Scientist: The target is an ACT domain-containing protein from a Clostridiales bacterium: MNTILAIKVDGRTSNAVHVQEILTKFGCNIKARVGFHEASADHCAMDGIIILQLFGEEDIAKVMHKELDKLEGVSPKIIEF

The starting antibody Fv, with its heavy (HC) and light (LC) chains each numbered sequentially, is: VH: EVQLVESGGGLVQPGGSLRLSCAASGFTFSNYKMHWVRQAPGKGLEWVGLIDPKSGTTIYDPKFQDRATISADNSKNTAYLQMNSLRAEDTAVYYCARQHKTRFDYWGQGTLVTVSS VL: DIQMTQSPSSLSASVGDRVTITCRASRDISFYLNWYQQKPGKAPKVLIYYEDVLEEGVPSRFSGSGSGTDYTLTISSLQPEDFATYYCLQVYSTPWTFGQGTKVEIK

The predicted pose of the binder on its target:
């Protein structure tokens, strides 16, 4: 499976906790996880990017995307290779 | 209530220029990417480009990149499309549209640009 | 650029008919496909986004399906207000590209 799911989290959103809940729910489908954010030590005020390598069937990526896309300030994107 | 109103259309000679405005109200303007889409009479929809008003980042369809400029004035809640070197095939209704997530959830009613020799 | 081929270009149908409209992308767009409805003299409005998610307020007779390069809009029982032109739009990558449209006319 060559599916990458990128997740942009707006630093102003209160939904960062809900992103973590979704990642935990699909934890068995996440082969690798990398996070990026600004170097400053602000709480959830900074933009962040989480990159996931997904493991499993293609419809898992679609379901995760839909759940993440419901959250204001959260922008998922699927990348196929 | 979200509202988008285009203006600045009209009759222009070939080779001329036009600046279109999209006045927005009812939402926090800088939180939404704004797009321009056009439709020639009796034809389909064609994407022109976008601006992210927060960052000022613009992206264009390559066919317009040399002669279109999209900008925004956050203090006026207004997006702009400047078109130069106009041709007859640029005759169209020009819409602005608000992007919510991966879709256009609101559109203006459009402004007609007629390029005629 | 991703080319979107929409078919048919037009169709004639009666109230109550099941209508299907297809879009084919020139490459895999991973469900990043919207459907828009446009009535004469009006701006388009979104019906469906991300392949099968119904926009709030859109009747359930509209549905989307497909994957990869091939996507379909279905109207299960055509109503008088559904006579319009329909467009698909890929939002996988810029430039965003529309299909050429399908005009649904009364028979």

Colleague: All structures and binding outcomes here come from prediction, and none from measurement.

Scientist: What happens with LC Tyr50Phe/Val53Ser?

Colleague: It ranks higher and becomes the working design. In CDR-L2, Phe50 lies against the target's helical Lys62, His65 and Lys66, as the tyrosine did, while Ser53 only grazes Lys66, where valine packed. LC Ser30 also gains contact with target Ile78. The mutations arrive together, so neither can take the credit yet.

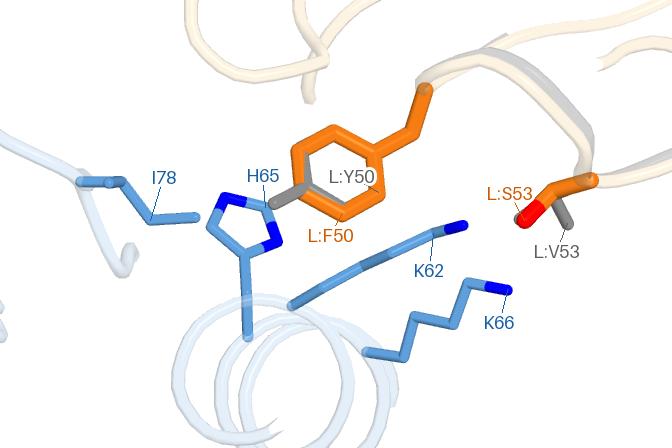
LC Tyr50Phe/Val53Ser beside target Lys62, His65, Lys66 and Ile78, with old side chains gray, new ones orange and target residues blue. Throughout, dashed lines are the polar contacts of just the one model drawn; the description keeps to bonds found in a majority of the models.

Scientist: And LC Tyr92Asn, in CDR-L3?

Colleague: Computed binding goes up, so Asn92 joins the working design. The backbone hydrogen bond to target Lys77 survives, while the ring's packing against that lysine disappears. The ring seems dispensable, though the contacts don't explain the gain.

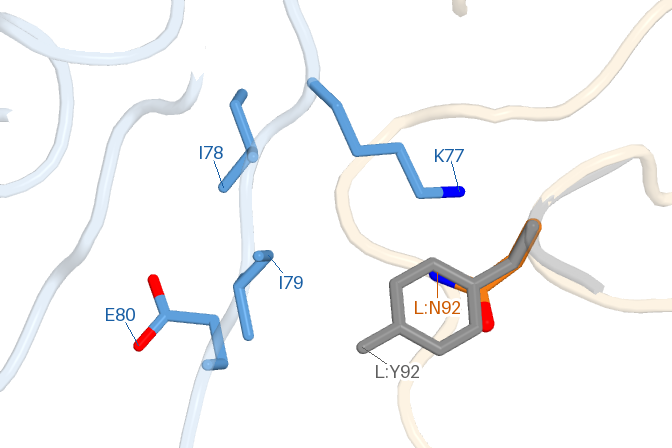
LC Tyr92Asn with target Lys77, Ile78, Ile79 and Glu80.

Scientist: What does LC Asp52Leu do?

Colleague: It ranks far lower and is dropped. Asp52, in CDR-L2, forms salt bridges with target Lys62 and Lys66, and with leucine the complex has no reliable predicted arrangement. A hydrophobic side chain probably makes a poor neighbor for those positive charges.

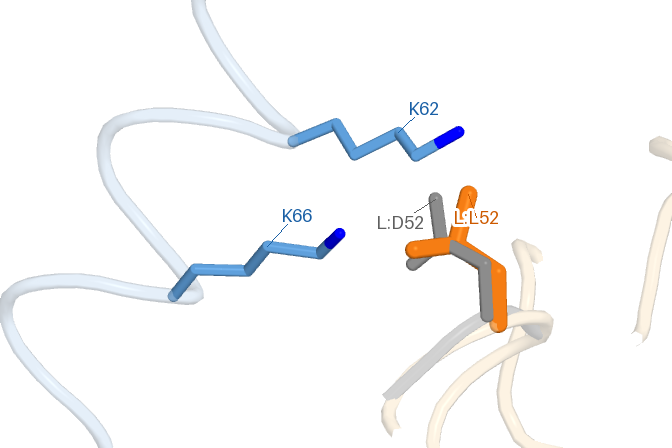
LC Asp52Leu with target Lys62 and Lys66.

Scientist: How about LC Phe50Trp?

Colleague: That mutant is expected to be a weaker binder, so Phe50 stays. In the working design, Phe50 reaches target Ile78 as well as Lys62, His65 and Lys66, and tryptophan does the same. However, LC Tyr32 loses its packing on Ile78, while LC Phe31 picks up target Glu58. The larger ring may displace its neighbors.

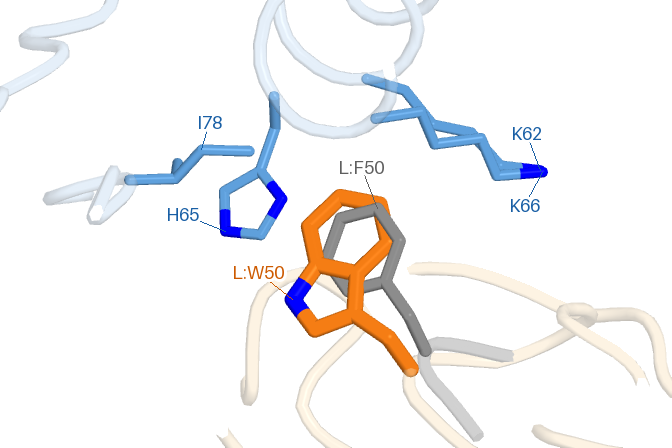
LC Phe50Trp with target Lys62, His65, Lys66 and Ile78.

Scientist: What about LC Val91Glu?

Colleague: Computed binding is about the same, and we keep valine. Either side chain at this CDR-L3 position only brushes target Lys77. Glutamate could in principle pair with lysine, but no salt bridge appears.

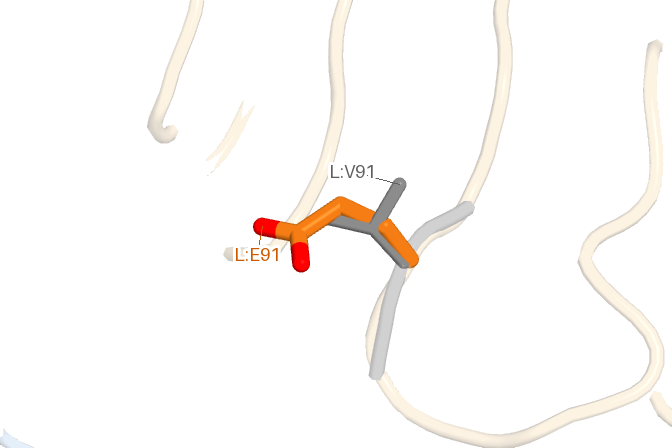
LC Val91Glu, with no target residue near enough to be drawn.

Scientist: How does LC Asp52Gly fare?

Colleague: It ranks lower, and Asp52 remains. Glycine has no lasting contact with the target, so the salt bridges to Lys62 and Lys66 are gone. Both replacements suggest that the negative charge matters, and leucine's bulk may account for its steeper fall.

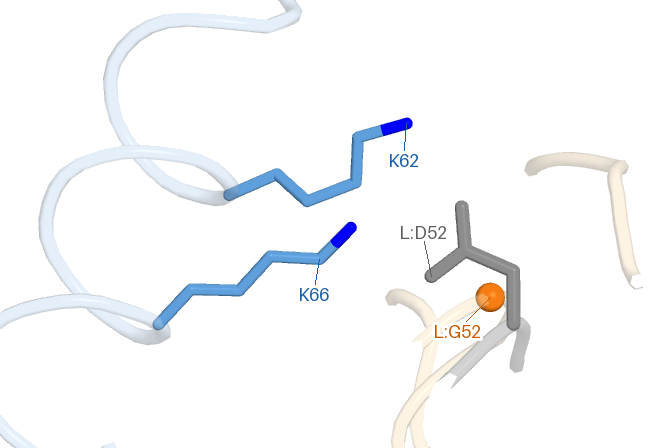
LC Asp52Gly with target Lys62 and Lys66.

Scientist: On the heavy chain, what comes of HC Lys54Tyr?

Colleague: The ranking barely moves, so it isn't adopted. Lys54, in CDR-H2, has no persistent target contact in the working design, whereas tyrosine rests against Arg12 in a target loop. Aromatic rings often pair well with arginine, but this contact brings no evident benefit.

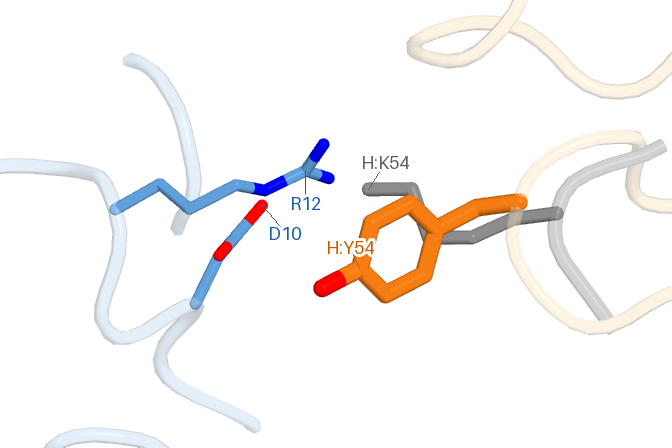
HC Lys54Tyr with target Asp10 and Arg12.

Scientist: And LC Phe50Tyr/Asn92Tyr together?

Colleague: Computed binding goes down sharply, and the working design stands. Tyr50 keeps the helix contacts but doesn't reach target Ile78. Tyr92 hydrogen-bonds to the backbone of target Glu80, replacing the bond to Lys77. LC Ser30 also comes off Ile78, and LC Tyr32 off Lys77. A looser hold on that strand may be responsible, but this pair can't apportion the loss.

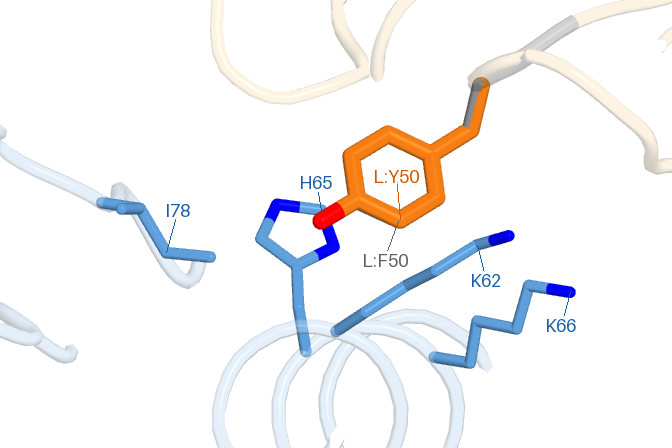
The LC Phe50Tyr mutation with target Lys62, His65, Lys66 and Ile78.

Scientist: What is the result of LC Tyr32Ser/Phe50Glu?

Colleague: We expect a much weaker binder and set it aside. Tyr32, in CDR-L1, normally packs against target His65, Lys77 and Ile78, and hydrogen-bonds to His65 and the Ile78 backbone. With that ring and Phe50 both gone, no dependable pose emerges. Small or charged replacements probably can't cover the surface between helix and strand, although their separate effects are unknown.

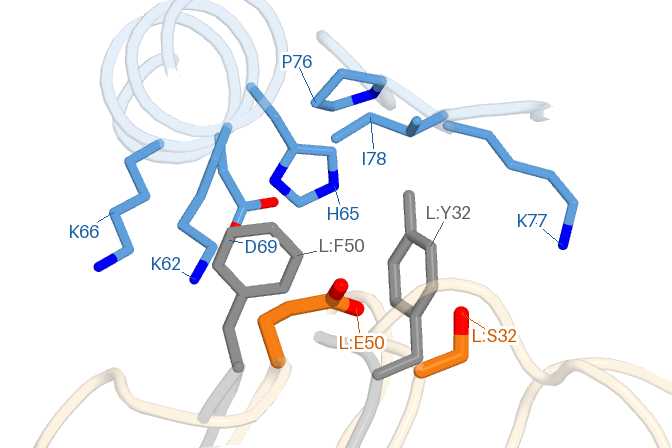
LC Tyr32Ser/Phe50Glu with target residues including Lys62, His65, Lys66, Lys77 and Ile78.

Scientist: Where does LC Phe31Gly land?

Colleague: It ranks lower, so we retain Phe31. That CDR-L1 ring lies against target Lys62, while glycine makes no stable contact. LC Phe50 also loses Ile78, which suggests that Phe31 helps position its neighbor as well as covering the lysine's hydrocarbon stem.

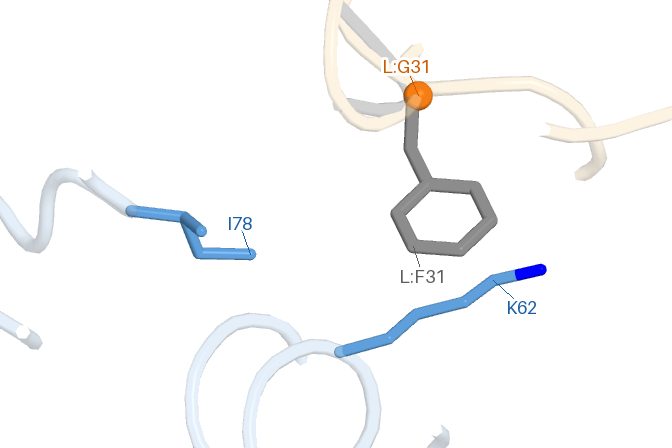
LC Phe31Gly with target Lys62 and Ile78.

Scientist: And LC Asp28Gly, in the same loop?

Colleague: This is expected to be a stronger binder, and it becomes the working design. Neither residue touches the target consistently, but nearby LC Ser30 gains a hydrogen bond to target Glu80. Glycine may let the loop adjust, or removing a negative charge may ease its approach to the glutamate.

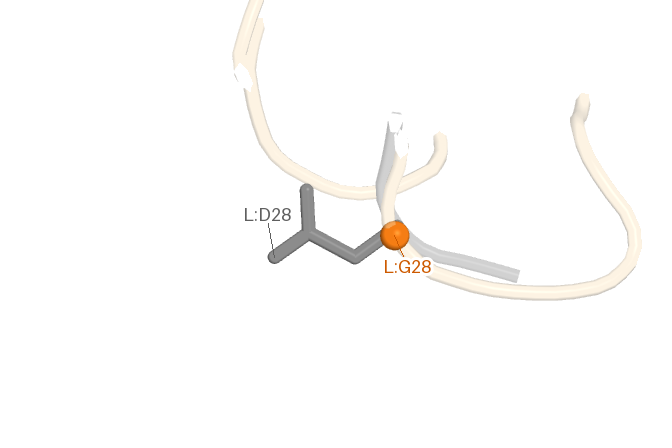
LC Asp28Gly, with no target residue close enough to be shown.

Scientist: What happens with LC Phe50Tyr/Ser53Val?

Colleague: It ranks far lower and isn't kept. Val53 packs on target Lys66 again, but Tyr50 and LC Ser30 both lose Ile78. HC Lys101, in CDR-H3, also loses the salt bridge it makes with target Asp69 in the working design. The restored valine contact evidently doesn't compensate.

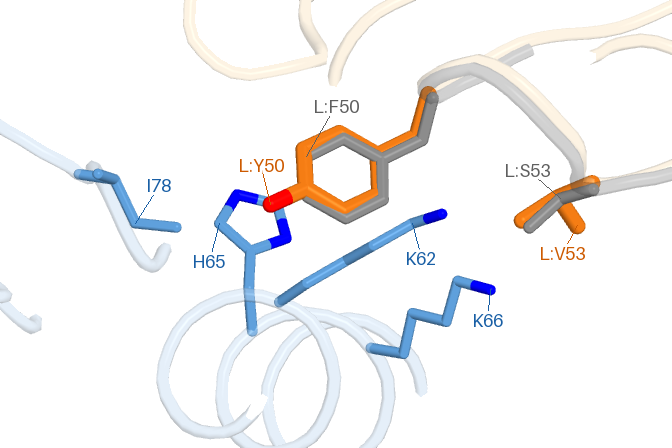
LC Phe50Tyr/Ser53Val with target Lys62, His65, Lys66 and Ile78.

Scientist: How about LC Ser30Ile/Tyr32Arg?

Colleague: Computed binding drops steeply, so neither is carried forward. Ile30 packs on target Ile78 and Glu80 but can't make serine's hydrogen bond. Arg32 keeps Lys77 and the bond to the Ile78 backbone, yet gives up His65 and the packing on Ile78. LC Phe50 also loses Ile78, and LC Asn92 its bond to Lys77. Either mutation could contribute.

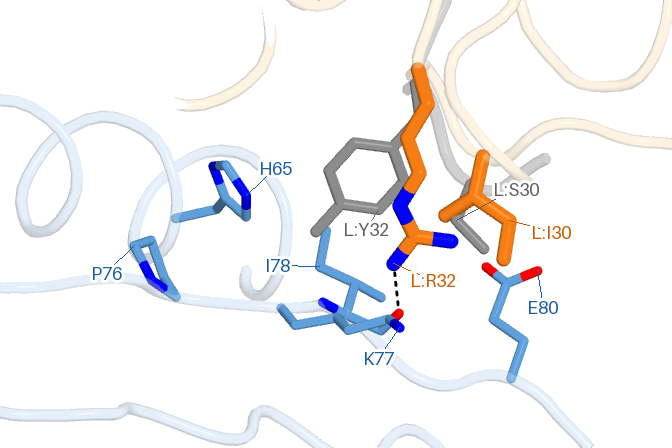
LC Ser30Ile/Tyr32Arg with target His65, Pro76, Lys77, Ile78 and Glu80.

Scientist: What does LC Phe50Tyr do alone?

Colleague: It is expected to be a far weaker binder, so Phe50 stays. Again, position 50 and LC Ser30 lose target Ile78, and HC Lys101 loses its salt bridge to target Asp69. The only chemical difference is a hydroxyl, which may fit badly or be costly to bury here. This suggests that phenylalanine contributed to the first mutant's gain, while Ser53's share remains unknown.

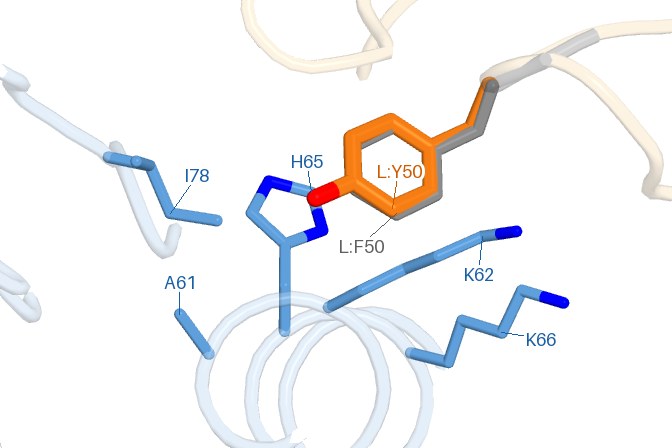
LC Phe50Tyr with target Ala61, Lys62, His65, Lys66 and Ile78.

Scientist: And LC Tyr32Lys?

Colleague: That ranks much lower, and Tyr32 is retained. Lysine keeps only the hydrogen bond to the backbone of target Ile78. LC Ser30 slips off Ile78, and LC Asn92 loses its bond to target Lys77. Every mutant lacking Tyr32 falls a long way, which points to a need for its broad ring and hydroxyl.

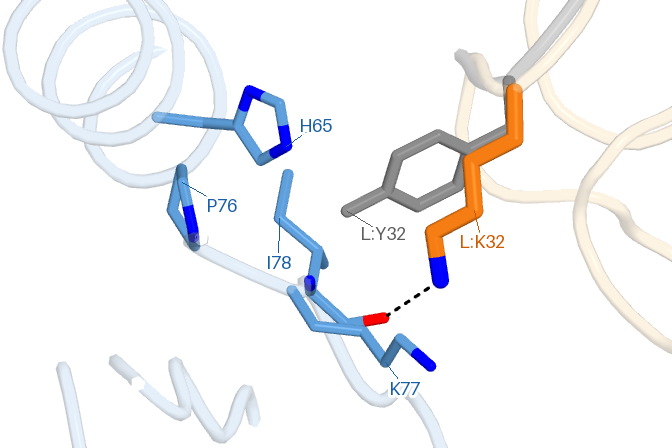
LC Tyr32Lys with target His65, Pro76, Lys77 and Ile78.

Scientist: What about LC Glu51Gln?

Colleague: Computed binding is essentially unchanged, and Glu51 stays. This CDR-L2 residue trades a salt bridge with target Lys62 for a hydrogen bond to it. A neutral polar partner seems sufficient, perhaps because LC Asp52 still supplies a negative charge.

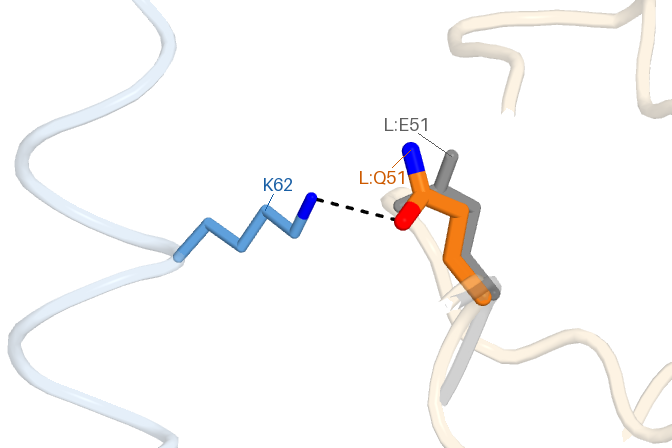
LC Glu51Gln with target Lys62.

Scientist: Which design is best overall?

Colleague: The one carrying LC Asp28Gly/Tyr50Phe/Val53Ser/Tyr92Asn. It ranks far higher than the start, and its predicted interface is confident. Its sequence is: VH: EVQLVESGGGLVQPGGSLRLSCAASGFTFSNYKMHWVRQAPGKGLEWVGLIDPKSGTTIYDPKFQDRATISADNSKNTAYLQMNSLRAEDTAVYYCARQHKTRFDYWGQGTLVTVSS VL: DIQMTQSPSSLSASVGDRVTITCRASRGISFYLNWYQQKPGKAPKVLIYFEDSLEEGVPSRFSGSGSGTDYTLTISSLQPEDFATYYCLQVNSTPWTFGQGTKVEIK

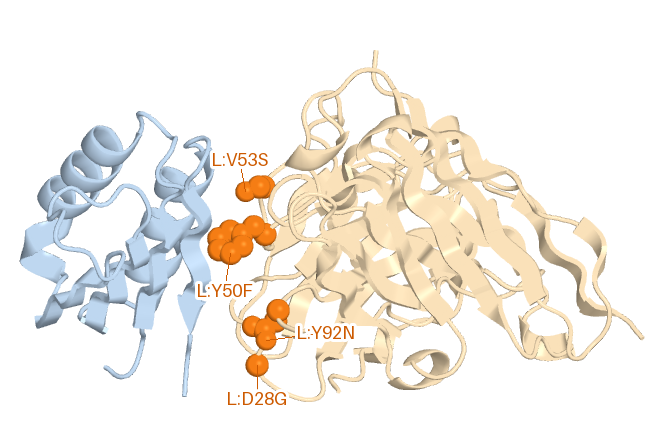
The whole final complex, with the target pale blue, the binder pale orange and side chains that differ from the start as orange spheres.

Scientist: So what does this target want from a binder?

Colleague: The predictions favor aromatic side chains across the target's Lys62, His65, Lys66 and Ile78: tyrosine at LC 32 for packing and hydrogen bonds, and phenylalanine at LC 31 and 50. They favor aspartate at LC 52 to pair with the helix lysines, while LC 51 can be acidic or neutral and polar.

Around that core, they favor glycine at LC 28, with LC Ser30 reaching target Glu80, and asparagine over tyrosine at LC 92. HC Lys101, never mutated, pairs with target Asp69 and hydrogen-bonds to the backbone of Asp69, Leu71 and Val74. The mutations at LC 91 and HC 54 make little difference.

Avoid adding a hydroxyl or bulk to LC Phe50, replacing LC Tyr32 with a basic residue, stripping the ring from LC 31, or removing the charge at LC 52. Lower-ranking mutants repeatedly lose packing on target Ile78, so that contact looks especially worth protecting.